Client: The target is the MPN domain of UPF0758 protein NMCC_1157 from Neisseria meningitidis serogroup C: VLSDPDTVADYLRFHLGQEKVEVSVALLLNRQNQLIAVRELSRGTVAENTIYIREIVKLALDEYADSLIIAHNHPGGSPEPSQEDIMFTRRLAQAMSLVDVSLLDHFIVTAQTVRSFRQLGLM

The starting nanobody, numbered sequentially along its chain, is: QVQLVETGGGLVQPGGSLRLSCTASGFTYDNYIDNWVRQAPGKGLEWLSLITRVAIDTSYADSVKGRFTISRDNAKNTLYLQMNSLQPDDTAVYFCARLPLVVTGGPPSFSLHWGQGTQVTVSS

Predicted starting complex, target first:
Amino acid sequence: VLSDPDTVADYLRFHLGQEKVEVSVALLLNRQNQLIAVRELSRGTVAENTIYIREIVKLALDEYADSLIIAHNHPGGSPEPSQEDIMFTRRLAQAMSLVDVSLLDHFIVTAQTVRSFRQLGLM
Amino acid sequence: QVQLVETGGGLVQPGGSLRLSCTASGFTYDNYIDNWVRQAPGKGLEWLSLITRVAIDTSYADSVKGRFTISRDNAKNTLYLQMNSLQPDDTAVYFCARLPLVVTGGPPSFSLHWGQGTQVTVSS
């Protein structure tokens, strides 16, 4: 069995691989679990390092998404979710559920590891 | 045996244009993203663009936005990258990559397939 976490890490490294800052992305899916859009949510500059849940909700509704997956890299190499990551993910899942959109998972990607919030029990 | 084959690379003068093609064969899933990625000499991989199978949604890296256009022909199972206003910094090996999304009732999973690459050189 090829490791799916390594494949996700490779994709995110390609998508974000030259970035020296934290970048977050959303993968938006329709009711048939087909990927319909990929959107950058944030890029870790000092002035622009805030993700607003209302903007993610608006994005999901504008794209007619039924579900989403979010992911971000940790340029410093730690695969561990921060407390801020956990709180944000919990609040995002609650907001999405109110508009009938499922947050399927949140991935943290480093050079060597992939962590799934769902597999870690953090969702 | 899945396969992605890039063609259309070559030598072009600054300001010129090229169109790359990537033909896919052997894939049985139809839920995927197609991507273009490049690697300049001595540097890491740089994602350039993607296109979804459903909804025909496209995205571009800032470095190529306005100059490059991704498209696909589903009947020919072929992905394209139209590259305009090429500069020496665009010199690289260009790869197509297909990311099928597999959702089987558990966490979503991804698998990434690569082509062999095609060389683009922008030089006077």

Consultant: Every structure and binding outcome here is predicted, and none is measured.

Client: Evaluate the effect of A55R/D57S on affinity. In the binder's CDR2, A55 rests against target I36, while D57 touches target A37 and forms a salt bridge with target R39.

Consultant: Predicted affinity increases, making this variant the current lead. R55 keeps target I36 and adds a salt bridge and backbone hydrogen bond to target E63, while S57 touches A37 and hydrogen-bonds to R39 on the target. The link to E63 plausibly helps, though neither edit is tested alone.

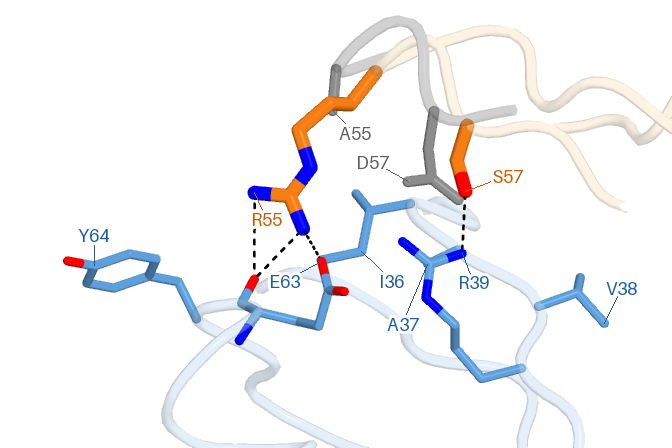
A55R/D57S near target I36, R39 and E63, with old side chains gray, new ones orange and target residues blue. Each close-up shows one of several predicted models, with close polar atoms joined by dashes; some don't hold up in repeat predictions, and the text doesn't count them.

Client: Does S57D/L99F retain, exceed or fall short of the current lead's binding? S57 hydrogen-bonds to target R39, and L99 in CDR3 contacts target Y11.

Consultant: It retains it in the prediction, so the lead stands. D57 restores the salt bridge to target R39 and F99 still meets target Y11, but binder T52 and S59 lose contacts with target A37 and V38. Gains and losses may cancel.

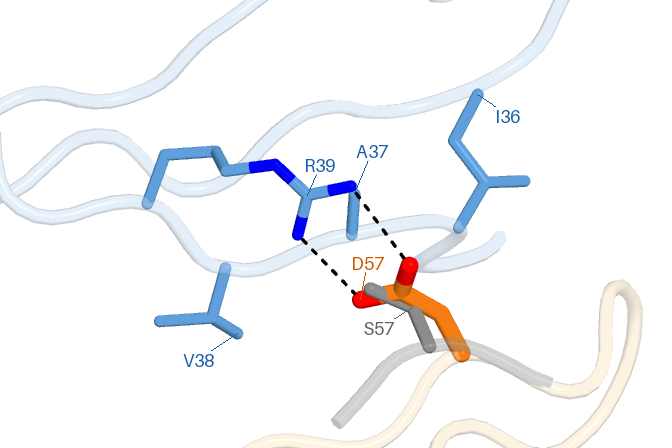
S57D beside target A37, V38 and R39.

Client: Does I56G/P107R tend to improve or spoil binding? I56 in CDR2 has no stable target contact, and P107 in CDR3 lies against target R118 and Q119.

Consultant: It tends to improve modelled binding, and both edits carry forward. G56 makes no lasting contact and R107 only grazes target R118, so their own contacts don't explain it. The benefit may be indirect: binder T52 gains a hydrogen bond to the target I36 backbone and binder F110 reaches target I69, although other CDR3 contacts disappear.

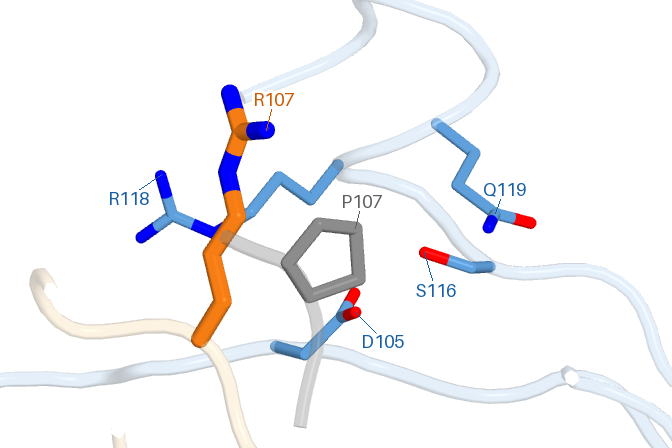
P107R near target D105, R118 and Q119.

Client: True or false: D30T/L50I binds less well than the current lead. D30 in CDR1 brushes target Q34, and L50 in CDR2 sits against target V38.

Consultant: True, it is predicted to bind less well and is set aside. T30 has no steady partner, I50 still meets target V38, and binder I33 gains target Y11. These contacts don't explain the drop, though isoleucine's branching near the backbone may fit less comfortably.

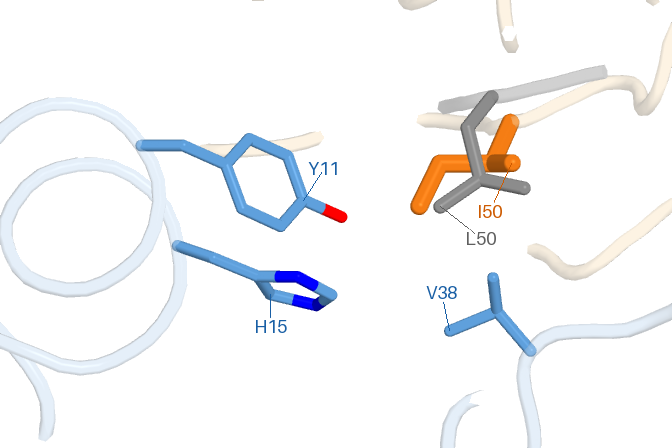
L50I beside target Y11, H15 and V38.

Client: What's the binding outcome of S109M/L112K? In CDR3, S109 hydrogen-bonds to target S3, and L112 touches target T7 and D10.

Consultant: A predicted reduction, so the lead stays. M109 touches target S3 without the hydrogen bond, while K112 contacts target F14 and forms a salt bridge with target D10. Binder D62 pairs with target R43, but binder F110 loses target I69. The new charge pairs may not repay those losses and the cost of partly burying lysine.

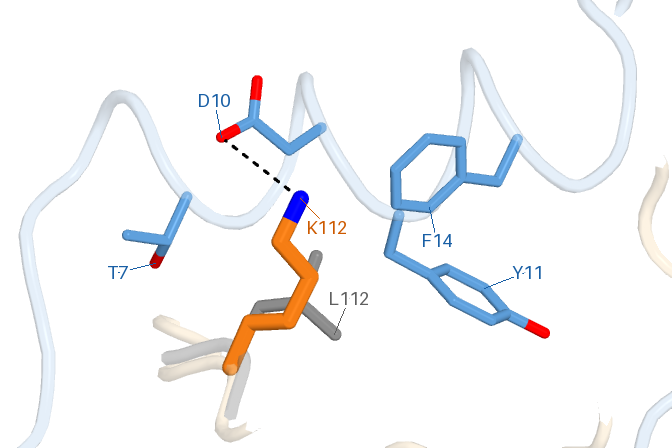
L112K among target T7, D10, Y11 and F14.

Client: Evaluate V103W/R107Y, both in CDR3. V103 contacts target N33 and L104, while R107 skims target R118.

Consultant: There is no discernible effect on predicted affinity, and neither edit is kept. W103 retains both partners and hydrogen-bonds to the target N33 backbone; Y107 hydrogen-bonds to target D105 and leans on target R118. However, binder L101, F110 and L112 lose target L29, I69 and D10 respectively, which may offset the gains.

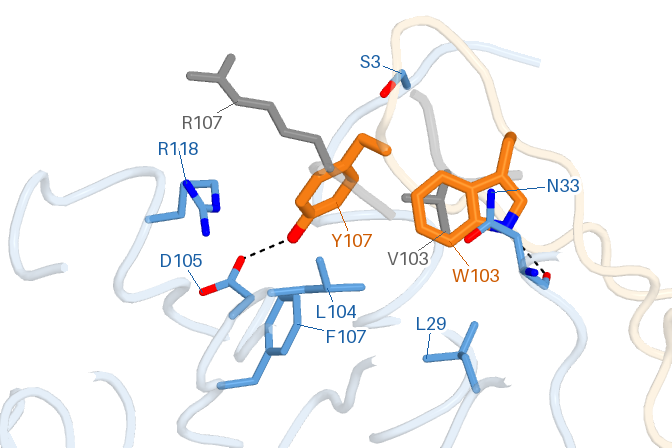
V103W/R107Y near target N33, L104, D105 and R118.

Client: Determine how I33L/P100D compares with the current lead. I33 in CDR1 touches target L35, and P100 in CDR3 has no consistent target contact.

Consultant: It exceeds it in computed binding and becomes the current lead. Binder L33 reaches target Y11 as well as L35, while D100 has no steady partner either. Leucine's shape may suit this hydrophobic patch better, but an indirect contribution from D100 remains possible.

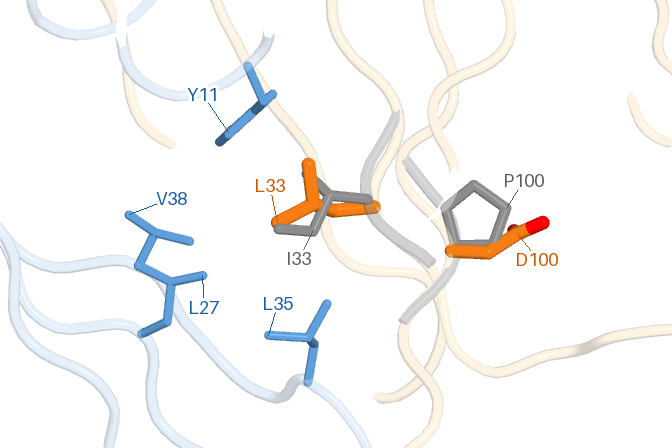
I33L/P100D with target Y11, L27, L35 and V38.

Client: Tell me whether Y32R/G106P tends to improve or spoil binding. Y32 in CDR1 lightly contacts target L35, and G106 in CDR3 grazes target L104 and R118.

Consultant: It spoils predicted binding badly and is dropped. R32 has no stable contact, P106 only brushes target R118, and binder N35 loses its hydrogen bond to target Y11. Such peripheral residues may matter for loop shape: proline forbids backbone angles that glycine allows, and the tyrosine may support CDR1.

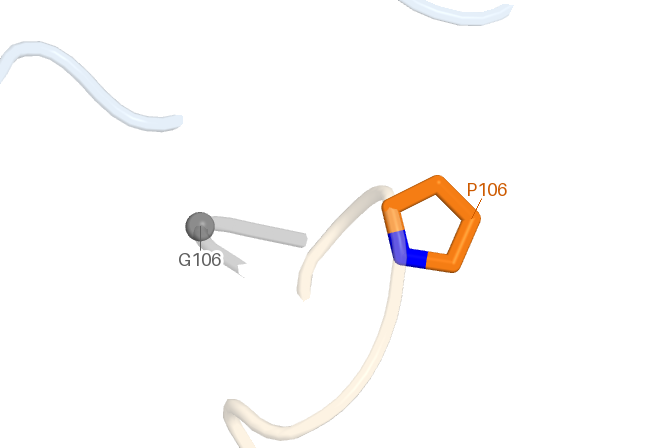
G106P with the old binder laid onto the new pose and no target residue close enough to draw.

Client: True or false: with N35D/L50R, the binder no longer matches the current lead. N35 in CDR1 hydrogen-bonds to target Y11 and touches target F14, while L50 meets target V38.

Consultant: True, expected binding is weaker, and the lead is unchanged. Both new residues hydrogen-bond to target H15, and R50 also bonds to target Y11 while keeping target V38. Binder L112 loses target F14. Stripping water from two charged groups probably costs more than these bonds return.

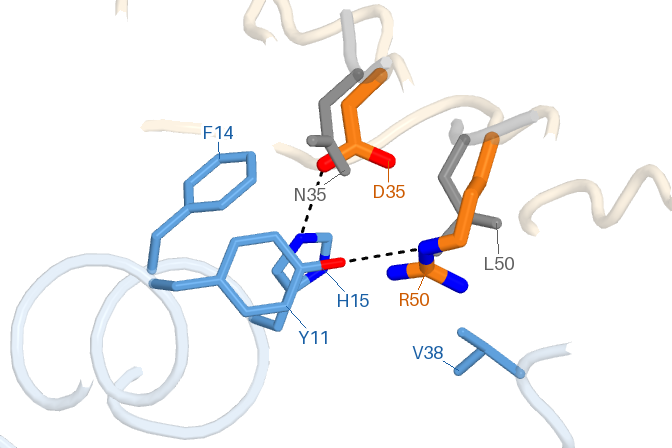
N35D/L50R beside target Y11, F14, H15 and V38.

Client: What's the outcome of S59W/L112Y? S59 in CDR2 hydrogen-bonds to the target V38 backbone, and L112 now lies against target D10, Y11 and F14.

Consultant: A reduction in modelled binding, so neither edit stays. W59 spreads over target H15, V25, V38 and E40, and Y112 adds target T7. Yet the serine's hydrogen bond goes, as does the one from binder N35 to target Y11. The extra bulk may disturb an already close fit.

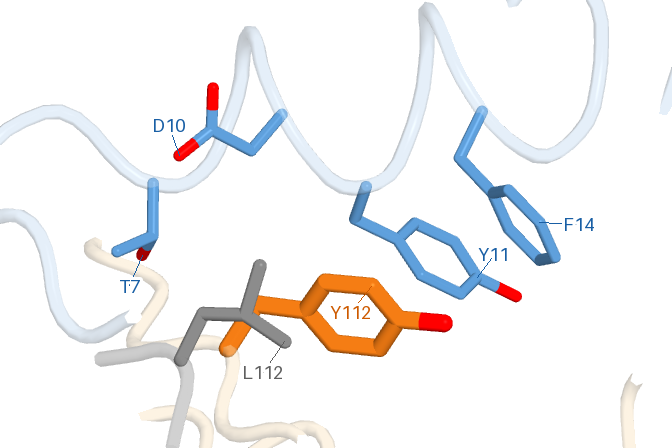
L112Y among target T7, D10, Y11 and F14.

Client: Evaluate S57D/L99F again, on the current lead. S57 contacts target A37 and R39, and L99 rests on target Y11.

Consultant: Predicted affinity decreases this time, and the lead holds. F99 keeps target Y11, and D57 forms the salt bridge with target R39 but now sits near the negative target E63. Binder N35 loses its bond to target Y11, and binder T52 loses target L35 and A37. Repulsion in this slightly different setting may explain why a previously neutral pair now hurts.

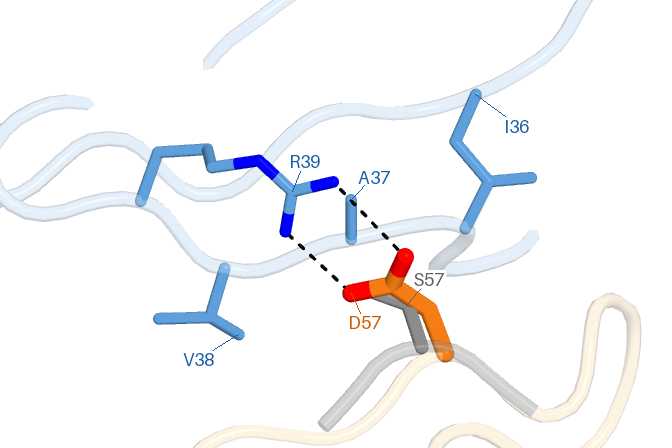
S57D near target I36, A37 and R39.

Client: Does S57E/L101F retain, exceed or fall short of the lead's binding? S57 hydrogen-bonds to target R39, and L101 in CDR3 nestles against target L29 and L35.

Consultant: It falls far short in the prediction and is discarded. E57 pairs with target R39 but also approaches the like charge of target E63. F101 trades target L35 for I69, while binder T52, S59 and F110 lose contacts with target L35, V38 and L27. Repulsion and crowding could both contribute.

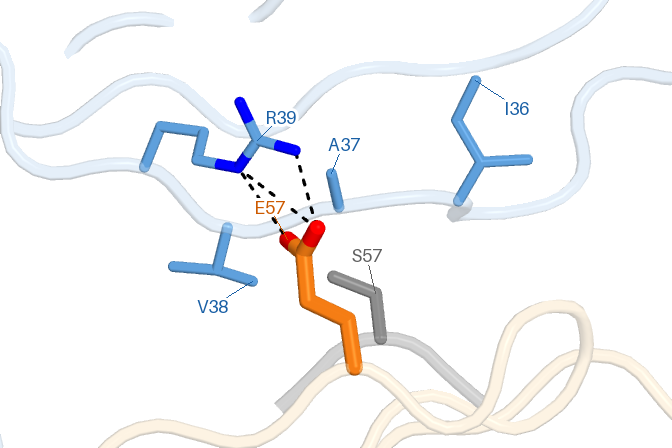
S57E beside target A37, V38 and R39.

Client: Does P108L/F110L tend to improve or spoil binding? In CDR3, P108 touches target I69, and F110 fits against target V8, L27 and I69.

Consultant: It tends to spoil computed binding, so the lead remains. L108 contacts target I69 and F107. L110 keeps target V8 and hydrogen-bonds through its backbone to target T7, but loses target L27 and I69. Leucine probably cannot fill the ring's space, and removing proline may loosen the loop.

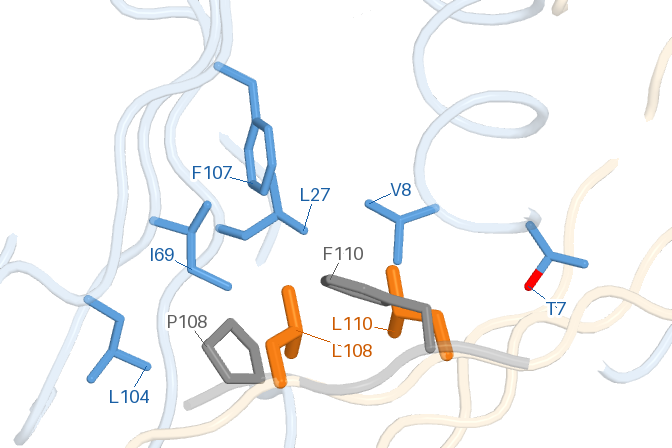
P108L/F110L among target V8, L27, I69 and F107.

Client: True or false: D30T/L50I, repeated on the current lead, weakens binding. D30 skims target Q34, and L50 contacts target V38.

Consultant: True, predicted binding is again weaker, and the edits are left out. T30 has no lasting contact and I50 keeps target V38, but binder N35 loses its hydrogen bond to target Y11. That loss doesn't appear in the earlier attempt, so it is at most a partial explanation.

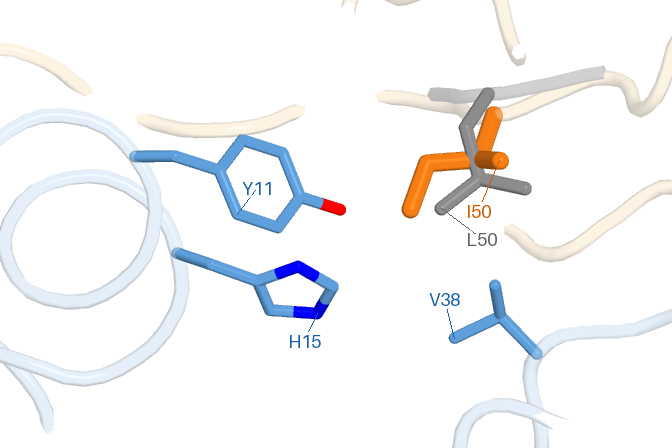
L50I near target Y11, H15 and V38.

Client: What's the binding outcome of Y32E/R55L? Y32 brushes target L35, while R55 touches target I36 and holds target E63 by a salt bridge and backbone hydrogen bond.

Consultant: A predicted reduction, leaving the lead in place. E32 has no steady partner, L55 keeps target I36 but loses target E63, and binder L112 loses target F14. This fits a useful role for arginine at 55, though replacing Y32 may also hurt.

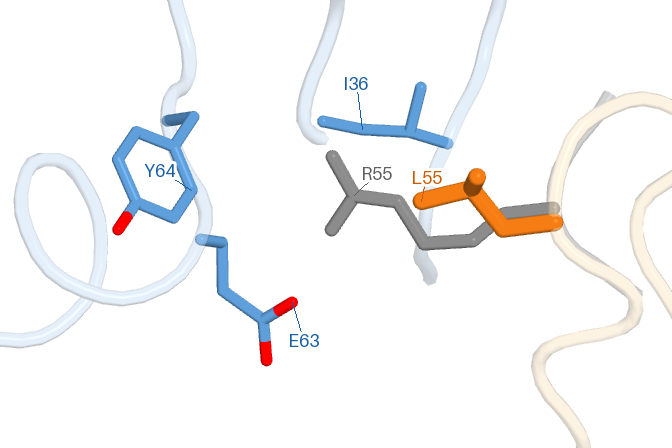
R55L beside target I36, E63 and Y64.

Client: Which design is best overall?

Consultant: The one carrying I33L/A55R/I56G/D57S/P100D/P107R. It is predicted to bind far better than the start, with moderate confidence in the modelled interface. Its sequence is: QVQLVETGGGLVQPGGSLRLSCTASGFTYDNYLDNWVRQAPGKGLEWLSLITRVRGSTSYADSVKGRFTISRDNAKNTLYLQMNSLQPDDTAVYFCARLDLVVTGGRPSFSLHWGQGTQVTVSS

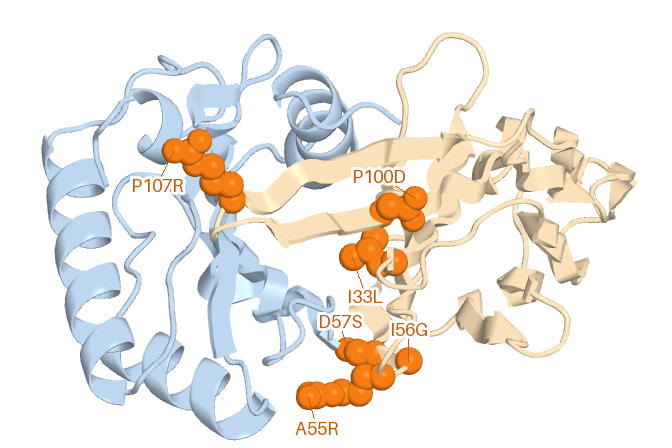
The whole final complex, with the target pale blue, the binder pale orange and side chains that differ from the start as orange spheres.

Client: What does this target want from a binder?

Consultant: The predictions favor a closely fitted hydrophobic interface with a few well-placed polar links. Binder L33, L99 and L112, with framework V37, L45, W47 and W114, cover the target helix bearing Y11, F14 and H15, where neutral binder N35 adds a hydrogen bond. In CDR3, nonpolar L101, V103 and P108 and aromatic F110 cover target V8, L27, L29, I69 and L104.

Along target residues 33 to 39, they favor small hydrogen-bonding side chains at binder N31, T52, S57 and S59, leucine at binder 50, and arginine at binder 55 reaching target E63.

They weigh against charges at binder 35, 50 and 112, an acid at 57 close to target E63, bulky rings at binder 59, 101 and 112, shrinking F110, and replacing Y32 or G106. Because every variant pairs two edits, these preferences for single positions remain inferences.